The surface this nanobody covers is a helical face of a GIY-YIG homing endonuclease from Lachnospiraceae, where hydrophobic side chains lie among charged ones, together with a neighboring strand and loops.

Target sequence: MANWYKNLYVGETAKGRERKIRHQVNRGRFLPGLYLITYAANEKDQLDIIESRYLVQKRVRNTLPEIIGVAFGYQEALEIVREIAEEAFENTGDCDFRHFLQSNTPRQSSGASNL

Starting nanobody: EVQLVESGGGLVQPGGSLRLSCAASGRTGPIQAMAWFRQAPGQEREFVAGIRLSDGTTLYADSVRGRFTNSRDNSKNTLYLQMNSLRAEDTAVYYCAALIVKVRPEGGRDTGGVYWGQGTLVTVSS

Computed backbone of the complex, before any changes:
């Protein structure tokens, strides 16, 4: 079973398909063009973008860090990373995404992008 | 390589106004967001106001909402902070910061950097 961030970032084209995405990924399967944003596997880096096709490899599934976001297409995945960076910057003035994400609680927002 | 230069700080009486400017120059890639932070003696640096350059969304700390206005000159990469109805508790060094997001291919690269100016002192005192 994959480990999912509680406030999952969902790309615009992935909205409305979150349940299916979770179902397939939890079973070690993929959707064409689906990318996962995860914590990085090492301490030097903060986030990774992983094409879901690689989930067919047992090594990848067994070492998959917490999934922070989902997107269709690499550009949409990059937009999620940029959104996380903007939020961390506004909150802490730095780029410590892991600290920001681990301390983040959902807020009533005036815009949908504040998840 | 981004250089940020703040200006407009100074001494002002309570109820007064100041306008801070932050000019960004140099080259690294597109600036994703810019913001003002401030730090009073003995306190942690705190967010004041920000703008996301992708869509122009502005954000304000609750302590300054309605008194401060953030704006940007799109043609000059210059961020402004109009500070009205200043209070003694607004006394601080005000810093401009810029967020640059580096595109990384896969695995393990720093996905962003923050650049800071030197700061400009704002003193609100009788």

Numbering runs sequentially along each chain, without an antibody scheme. Every structure and binding effect described here is computed rather than measured.

At the outset, nanobody residues A33, A35, F37, A97, L99 and V114 surround the target's F89, while R52 forms salt bridges with the target's E86 and E90. Each round mutates the baseline, the best design so far.

Round 1 changes S to P at position 54 in CDR2 and D to G at position 110 in CDR3. Predicted binding is weaker. The old residues only graze the target's E86 and D45, respectively, and the variant has no reliable pose. Proline restricts a backbone and glycine loosens it, so either could disturb a loop.

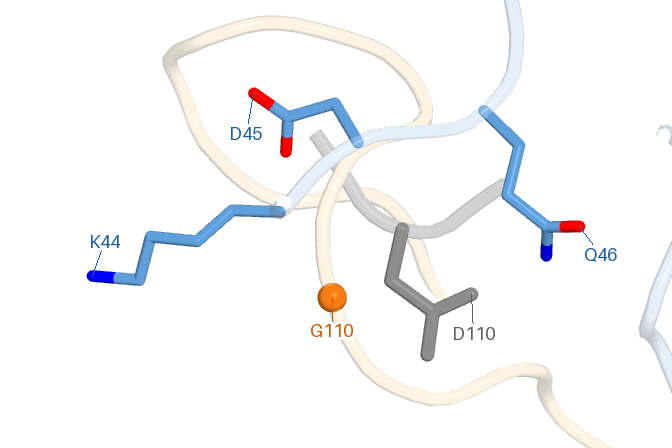
D to G at position 110, overlaid on the earlier pose near target K44, D45 and Q46, with the old side chain gray, the new orange and target residues blue. Dashes in these pictures mark polar contacts in a single prediction; the description keeps to bonds found in a majority of the models.

Round 2 combines Q to D at position 32 in CDR1 with T to N at position 111 in CDR3. The pair is predicted to improve binding. Q32 hydrogen-bonds to the target's E86 and lies against R82, whereas the acidic D32 forms a salt bridge with R82. Position 111 leaves the target's V81 to rest on L47 and F97 and hydrogen-bond to the L47 backbone. Either could help, and both enter the baseline.

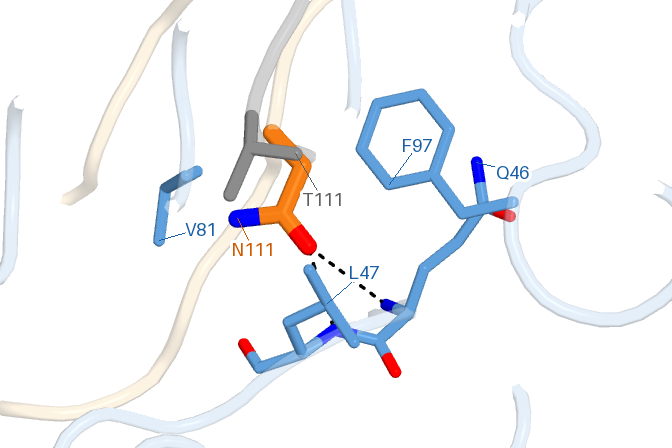
T to N at position 111, with target Q46, L47, V81 and F97.

Round 3 tries A to I at position 33 in CDR1 and N to D at position 111. Predicted binding is much weaker, and no dependable pose emerges. Isoleucine may crowd the target's F89, which A33 touches, while aspartate lacks the amide with which N111 can donate a hydrogen bond.

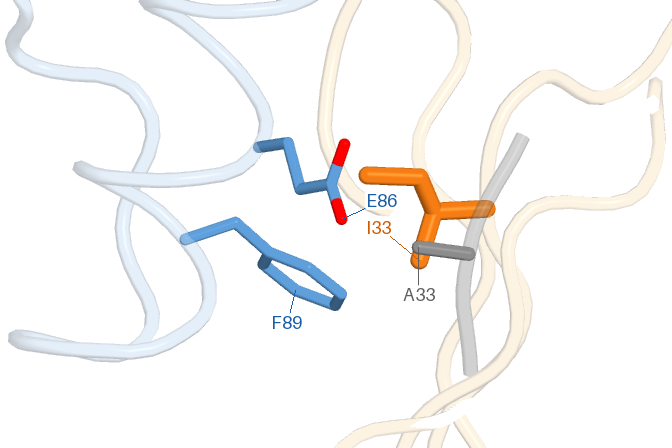
A to I at position 33, beside target E86 and F89.

In round 4, R to Y at position 52 in CDR2 is predicted to be highly damaging. Tyrosine cannot reproduce the salt bridges to the target's E86 and E90, and the variant cannot be placed with confidence. This lone mutation suggests that arginine anchors the interface.

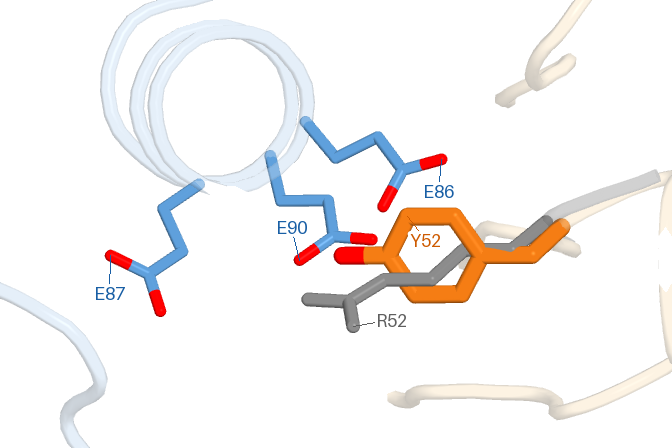
R to Y at position 52, overlaid on the earlier pose near target E86, E87 and E90.

Round 5 brings V to I at position 101 and N to L at position 111, both in CDR3. The result is a far poorer predicted binder, with an uncertain pose. Isoleucine adds bulk where V101 meets the target's R82, and leucine cannot make N111's side-chain hydrogen bond. Either might be responsible.

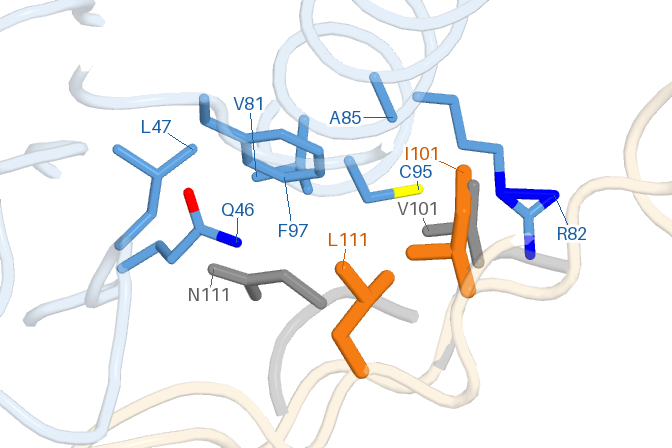
V to I at position 101 and N to L at position 111, among target Q46, L47, V81, R82, A85, C95 and F97.

Round 6 pairs R to T at position 52 with D to R at position 110, which is predicted to impair binding severely. No trustworthy pose remains. Threonine is too short and neutral to bridge the target's glutamates, which could mask any effect at position 110, whose backbone hydrogen-bonds to the target's D45 in the baseline.

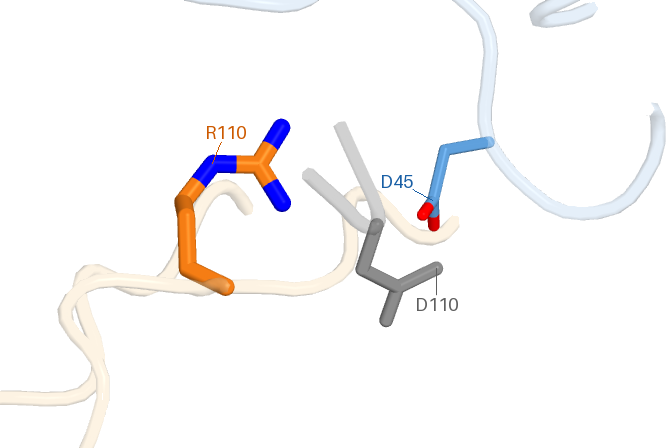
D to R at position 110, overlaid on the earlier pose beside target D45.

Round 7 makes R to K at position 52 and N to T at position 111. Predicted binding is far weaker, and the pose is unresolved. Lysine keeps the charge but lacks arginine's broad guanidinium group for engaging two target glutamates. The starting design docks with T111, so suspicion falls on lysine, although reversing the earlier mutation may also cost something.

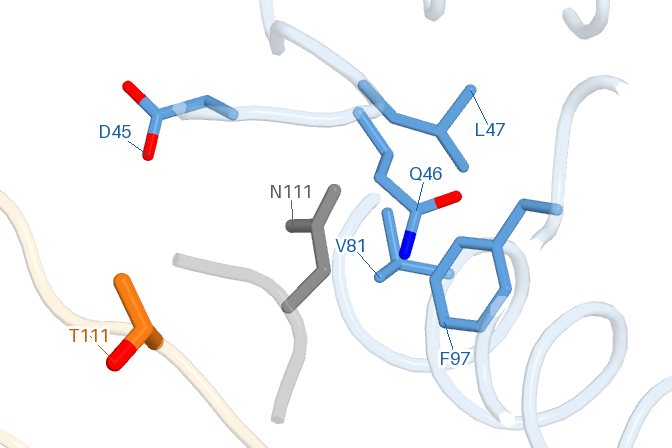
N to T at position 111, overlaid on the earlier pose with target D45, Q46, L47, V81 and F97.

Round 8 alters CDR2 with T to N at position 57 and T to A at position 58. This is predicted to be very damaging. T57 has no consistent target contact and T58 merely brushes the target's L115, so contacts do not explain why the pose becomes unreliable.

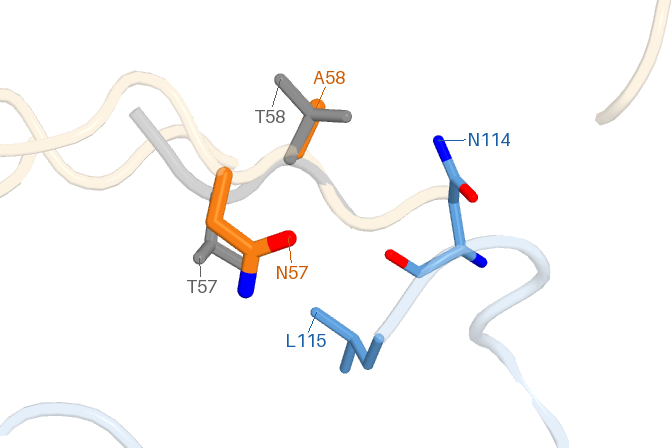
T to N at position 57 and T to A at position 58, overlaid on the earlier pose near target N114 and L115.

With T to S at position 57 and D to A at position 110, round 9 gives a better predicted binder. S57 stays off the target, but A110 nestles against the target's L47 and V81 and forms backbone hydrogen bonds with Q46 and L47. Nanobody G108 likewise pairs with the target's I49. N111 exchanges its L47 bond for one to D45, and V101 leaves R82. A small, uncharged residue plausibly lets CDR3 settle along this strand, though neither mutation is tested alone. Both are carried forward.

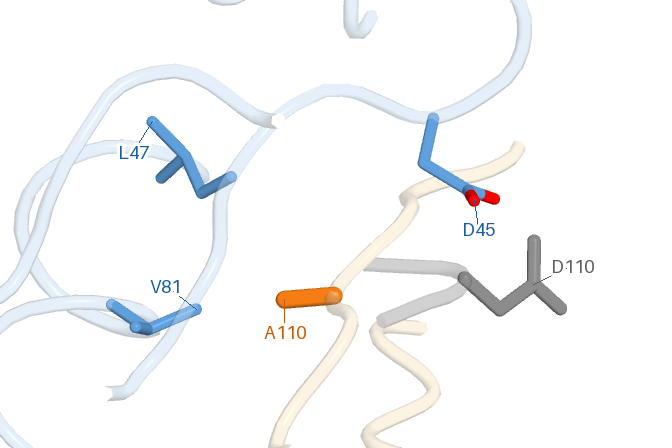
D to A at position 110, with target D45, L47 and V81.

In round 10, R to I at position 109 in CDR3 is predicted to be tolerated, with no clear gain. Salt bridges to the target's D45 and D48 disappear, and I109 takes up backbone bonds to Q46 and L47 and packing on L47 and V81. Nanobody G108 and A110 lose backbone bonds, suggesting that the loop slides into a comparable arrangement. The baseline keeps R109.

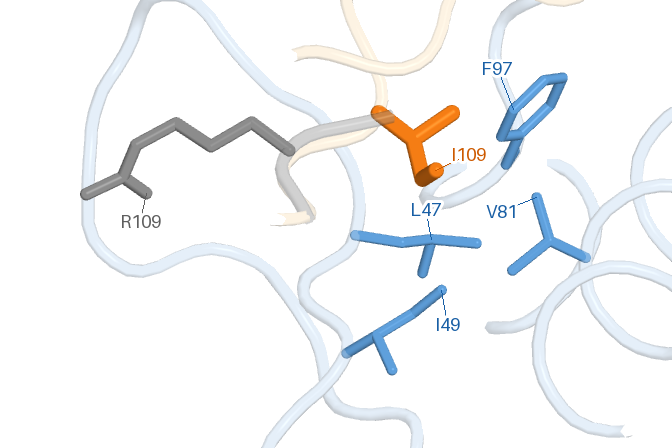
R to I at position 109, with the old binder overlaid on the new pose near target L47, I49, V81 and F97.

Round 11 changes G to D at position 113 in CDR3, and predicted binding is much stronger. Both residues only skim the target's C95, and nanobody L99 loses its contact with that cysteine, so the contacts offer no explanation. Replacing a flexible glycine may steady the loop. D113 joins the baseline.

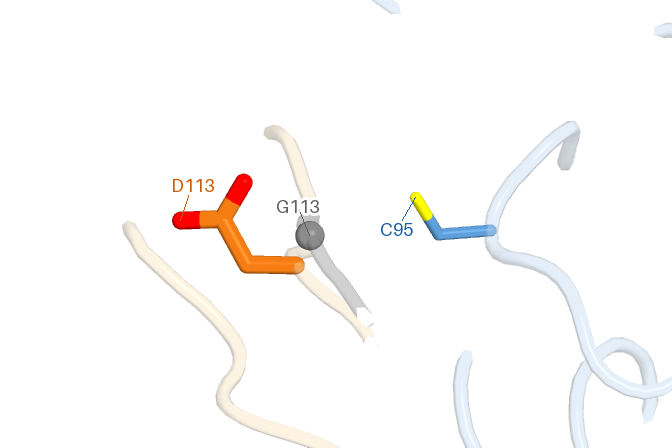
G to D at position 113, next to target C95.

Round 12 tests G to Y at position 112 in CDR3, which is predicted to impair binding greatly. Glycine hardly reaches the target's C95 and F97, while tyrosine packs along D94 through F97 and hydrogen-bonds to their backbone. However, nanobody N111 loses its bond to the target's Q46, gaining one to K44, and V114 leaves D94. The ring may displace its neighbors, so added contacts need not help.

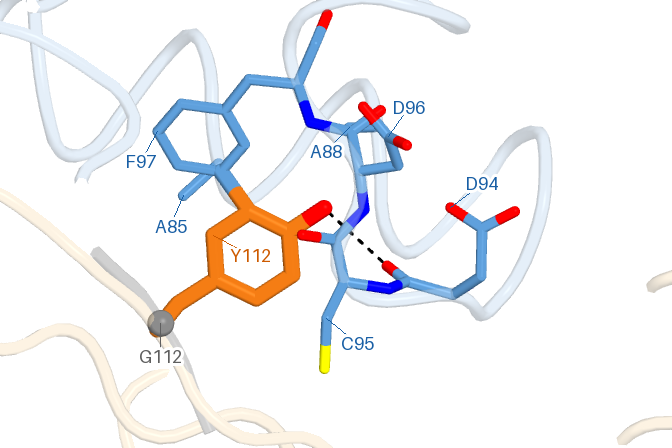
G to Y at position 112, among target A85, A88, D94, C95, D96 and F97.

Round 13 combines D to N at position 32 with R to I at position 52, yielding a much poorer predicted binder. N32 only grazes the target's R82 and E86, and I52 still touches E86 but carries no charge. The salt bridges from both positions are gone, a likely cause.

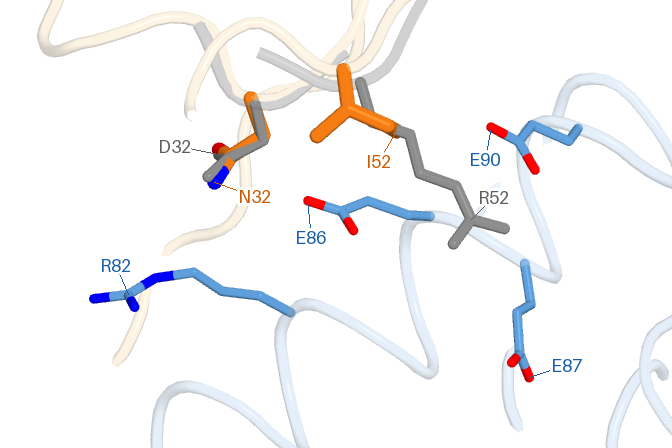
D to N at position 32 and R to I at position 52, with target R82, E86, E87 and E90.

Round 14 introduces L to I at position 99 and V to F at position 103, both in CDR3. Predicted binding is weaker. I99 keeps the target's A85 and F89 but trades E86 for F97, and F103 adds V81 to its L78 contact. Meanwhile nanobody A110 stops packing on the target's L47 and N111 loses D45, so the new shapes may unsettle the loop along the strand.

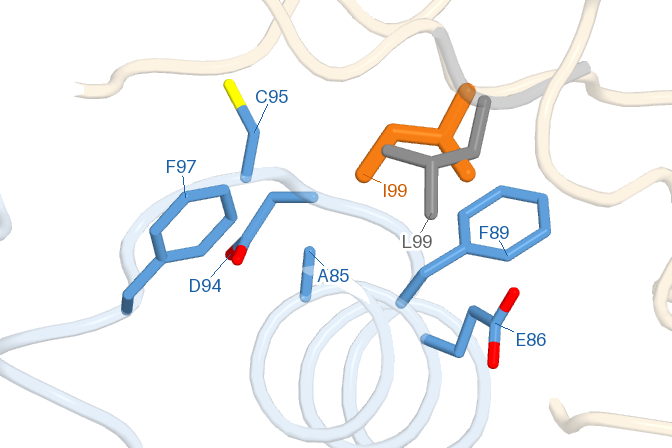
L to I at position 99, with target A85, E86, F89, D94, C95 and F97.

In round 15, L to F at position 99 and V to G at position 114 in CDR3 are predicted to be strongly damaging. F99 retains leucine's contacts and adds the target's C95, but G114 gives up valine's packing on F89, D94 and C95. Uncovering that patch may be the cost, although the larger ring could also fit poorly.

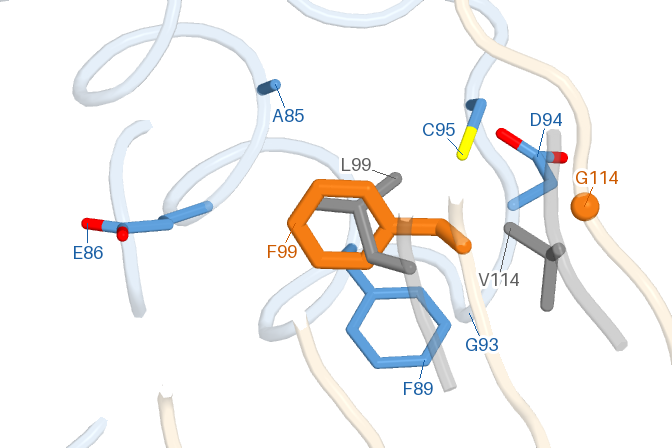
L to F at position 99 and V to G at position 114, near target A85, E86, F89, G93, D94 and C95.

Round 16 changes A to N at position 98 in CDR3, and predicted binding is far weaker. Neither residue does more than brush the target's F89, yet the salt bridges from nanobody D32 to target R82 and from nanobody R52 to target E90 vanish. The larger side chain probably acts indirectly, by shifting the loops.

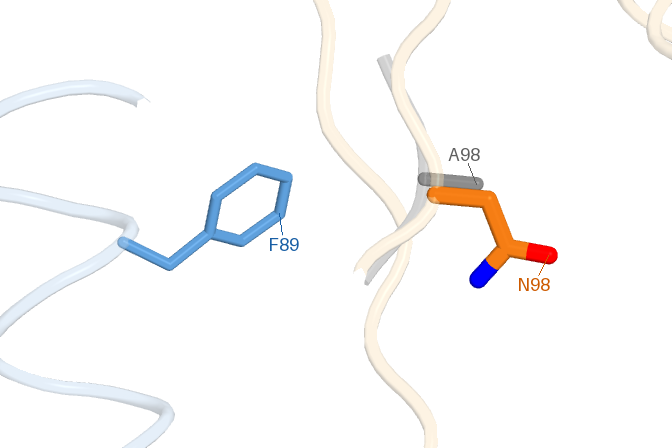
A to N at position 98, beside target F89.

The best design is the baseline from round 11, a far better predicted binder than the start, with a confidently modelled interface. It carries Q to D at position 32, T to S at position 57, D to A at position 110, T to N at position 111 and G to D at position 113.

Final nanobody: EVQLVESGGGLVQPGGSLRLSCAASGRTGPIDAMAWFRQAPGQEREFVAGIRLSDGSTLYADSVRGRFTNSRDNSKNTLYLQMNSLRAEDTAVYYCAALIVKVRPEGGRANGDVYWGQGTLVTVSS

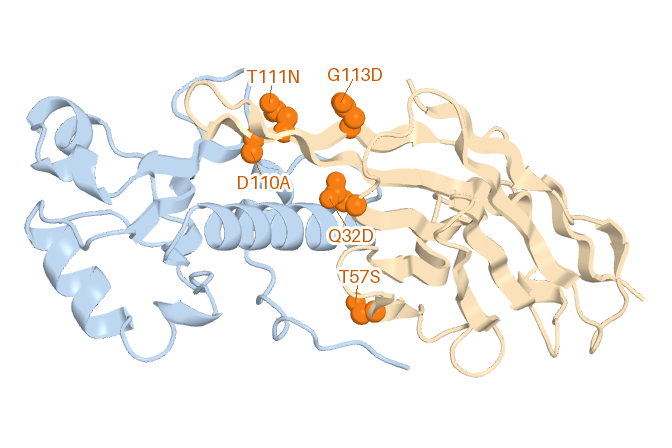
The whole final complex, target pale blue and binder pale orange, with side chains that differ from the start as orange spheres.

For this target, the predictions favor a snug hydrophobic cradle around its F89, built from the binder's A33, A35, F37, A97, L99 and V114. They favor arginine at binder position 52 facing the target's E86 and E90, and an acid at position 32 facing R82. Along the target's D45 to I49, they favor CDR3 backbone pairing, with alanine at binder position 110 and a hydrogen-bonding asparagine at 111, though these preferences come from paired mutations. Aspartate at binder position 113 is favored without an evident contact, and position 109 accepts arginine or isoleucine. The predictions argue against replacing the binder's R52, enlarging A98 or G112, or reshaping the cradle, even when a substitution adds contacts.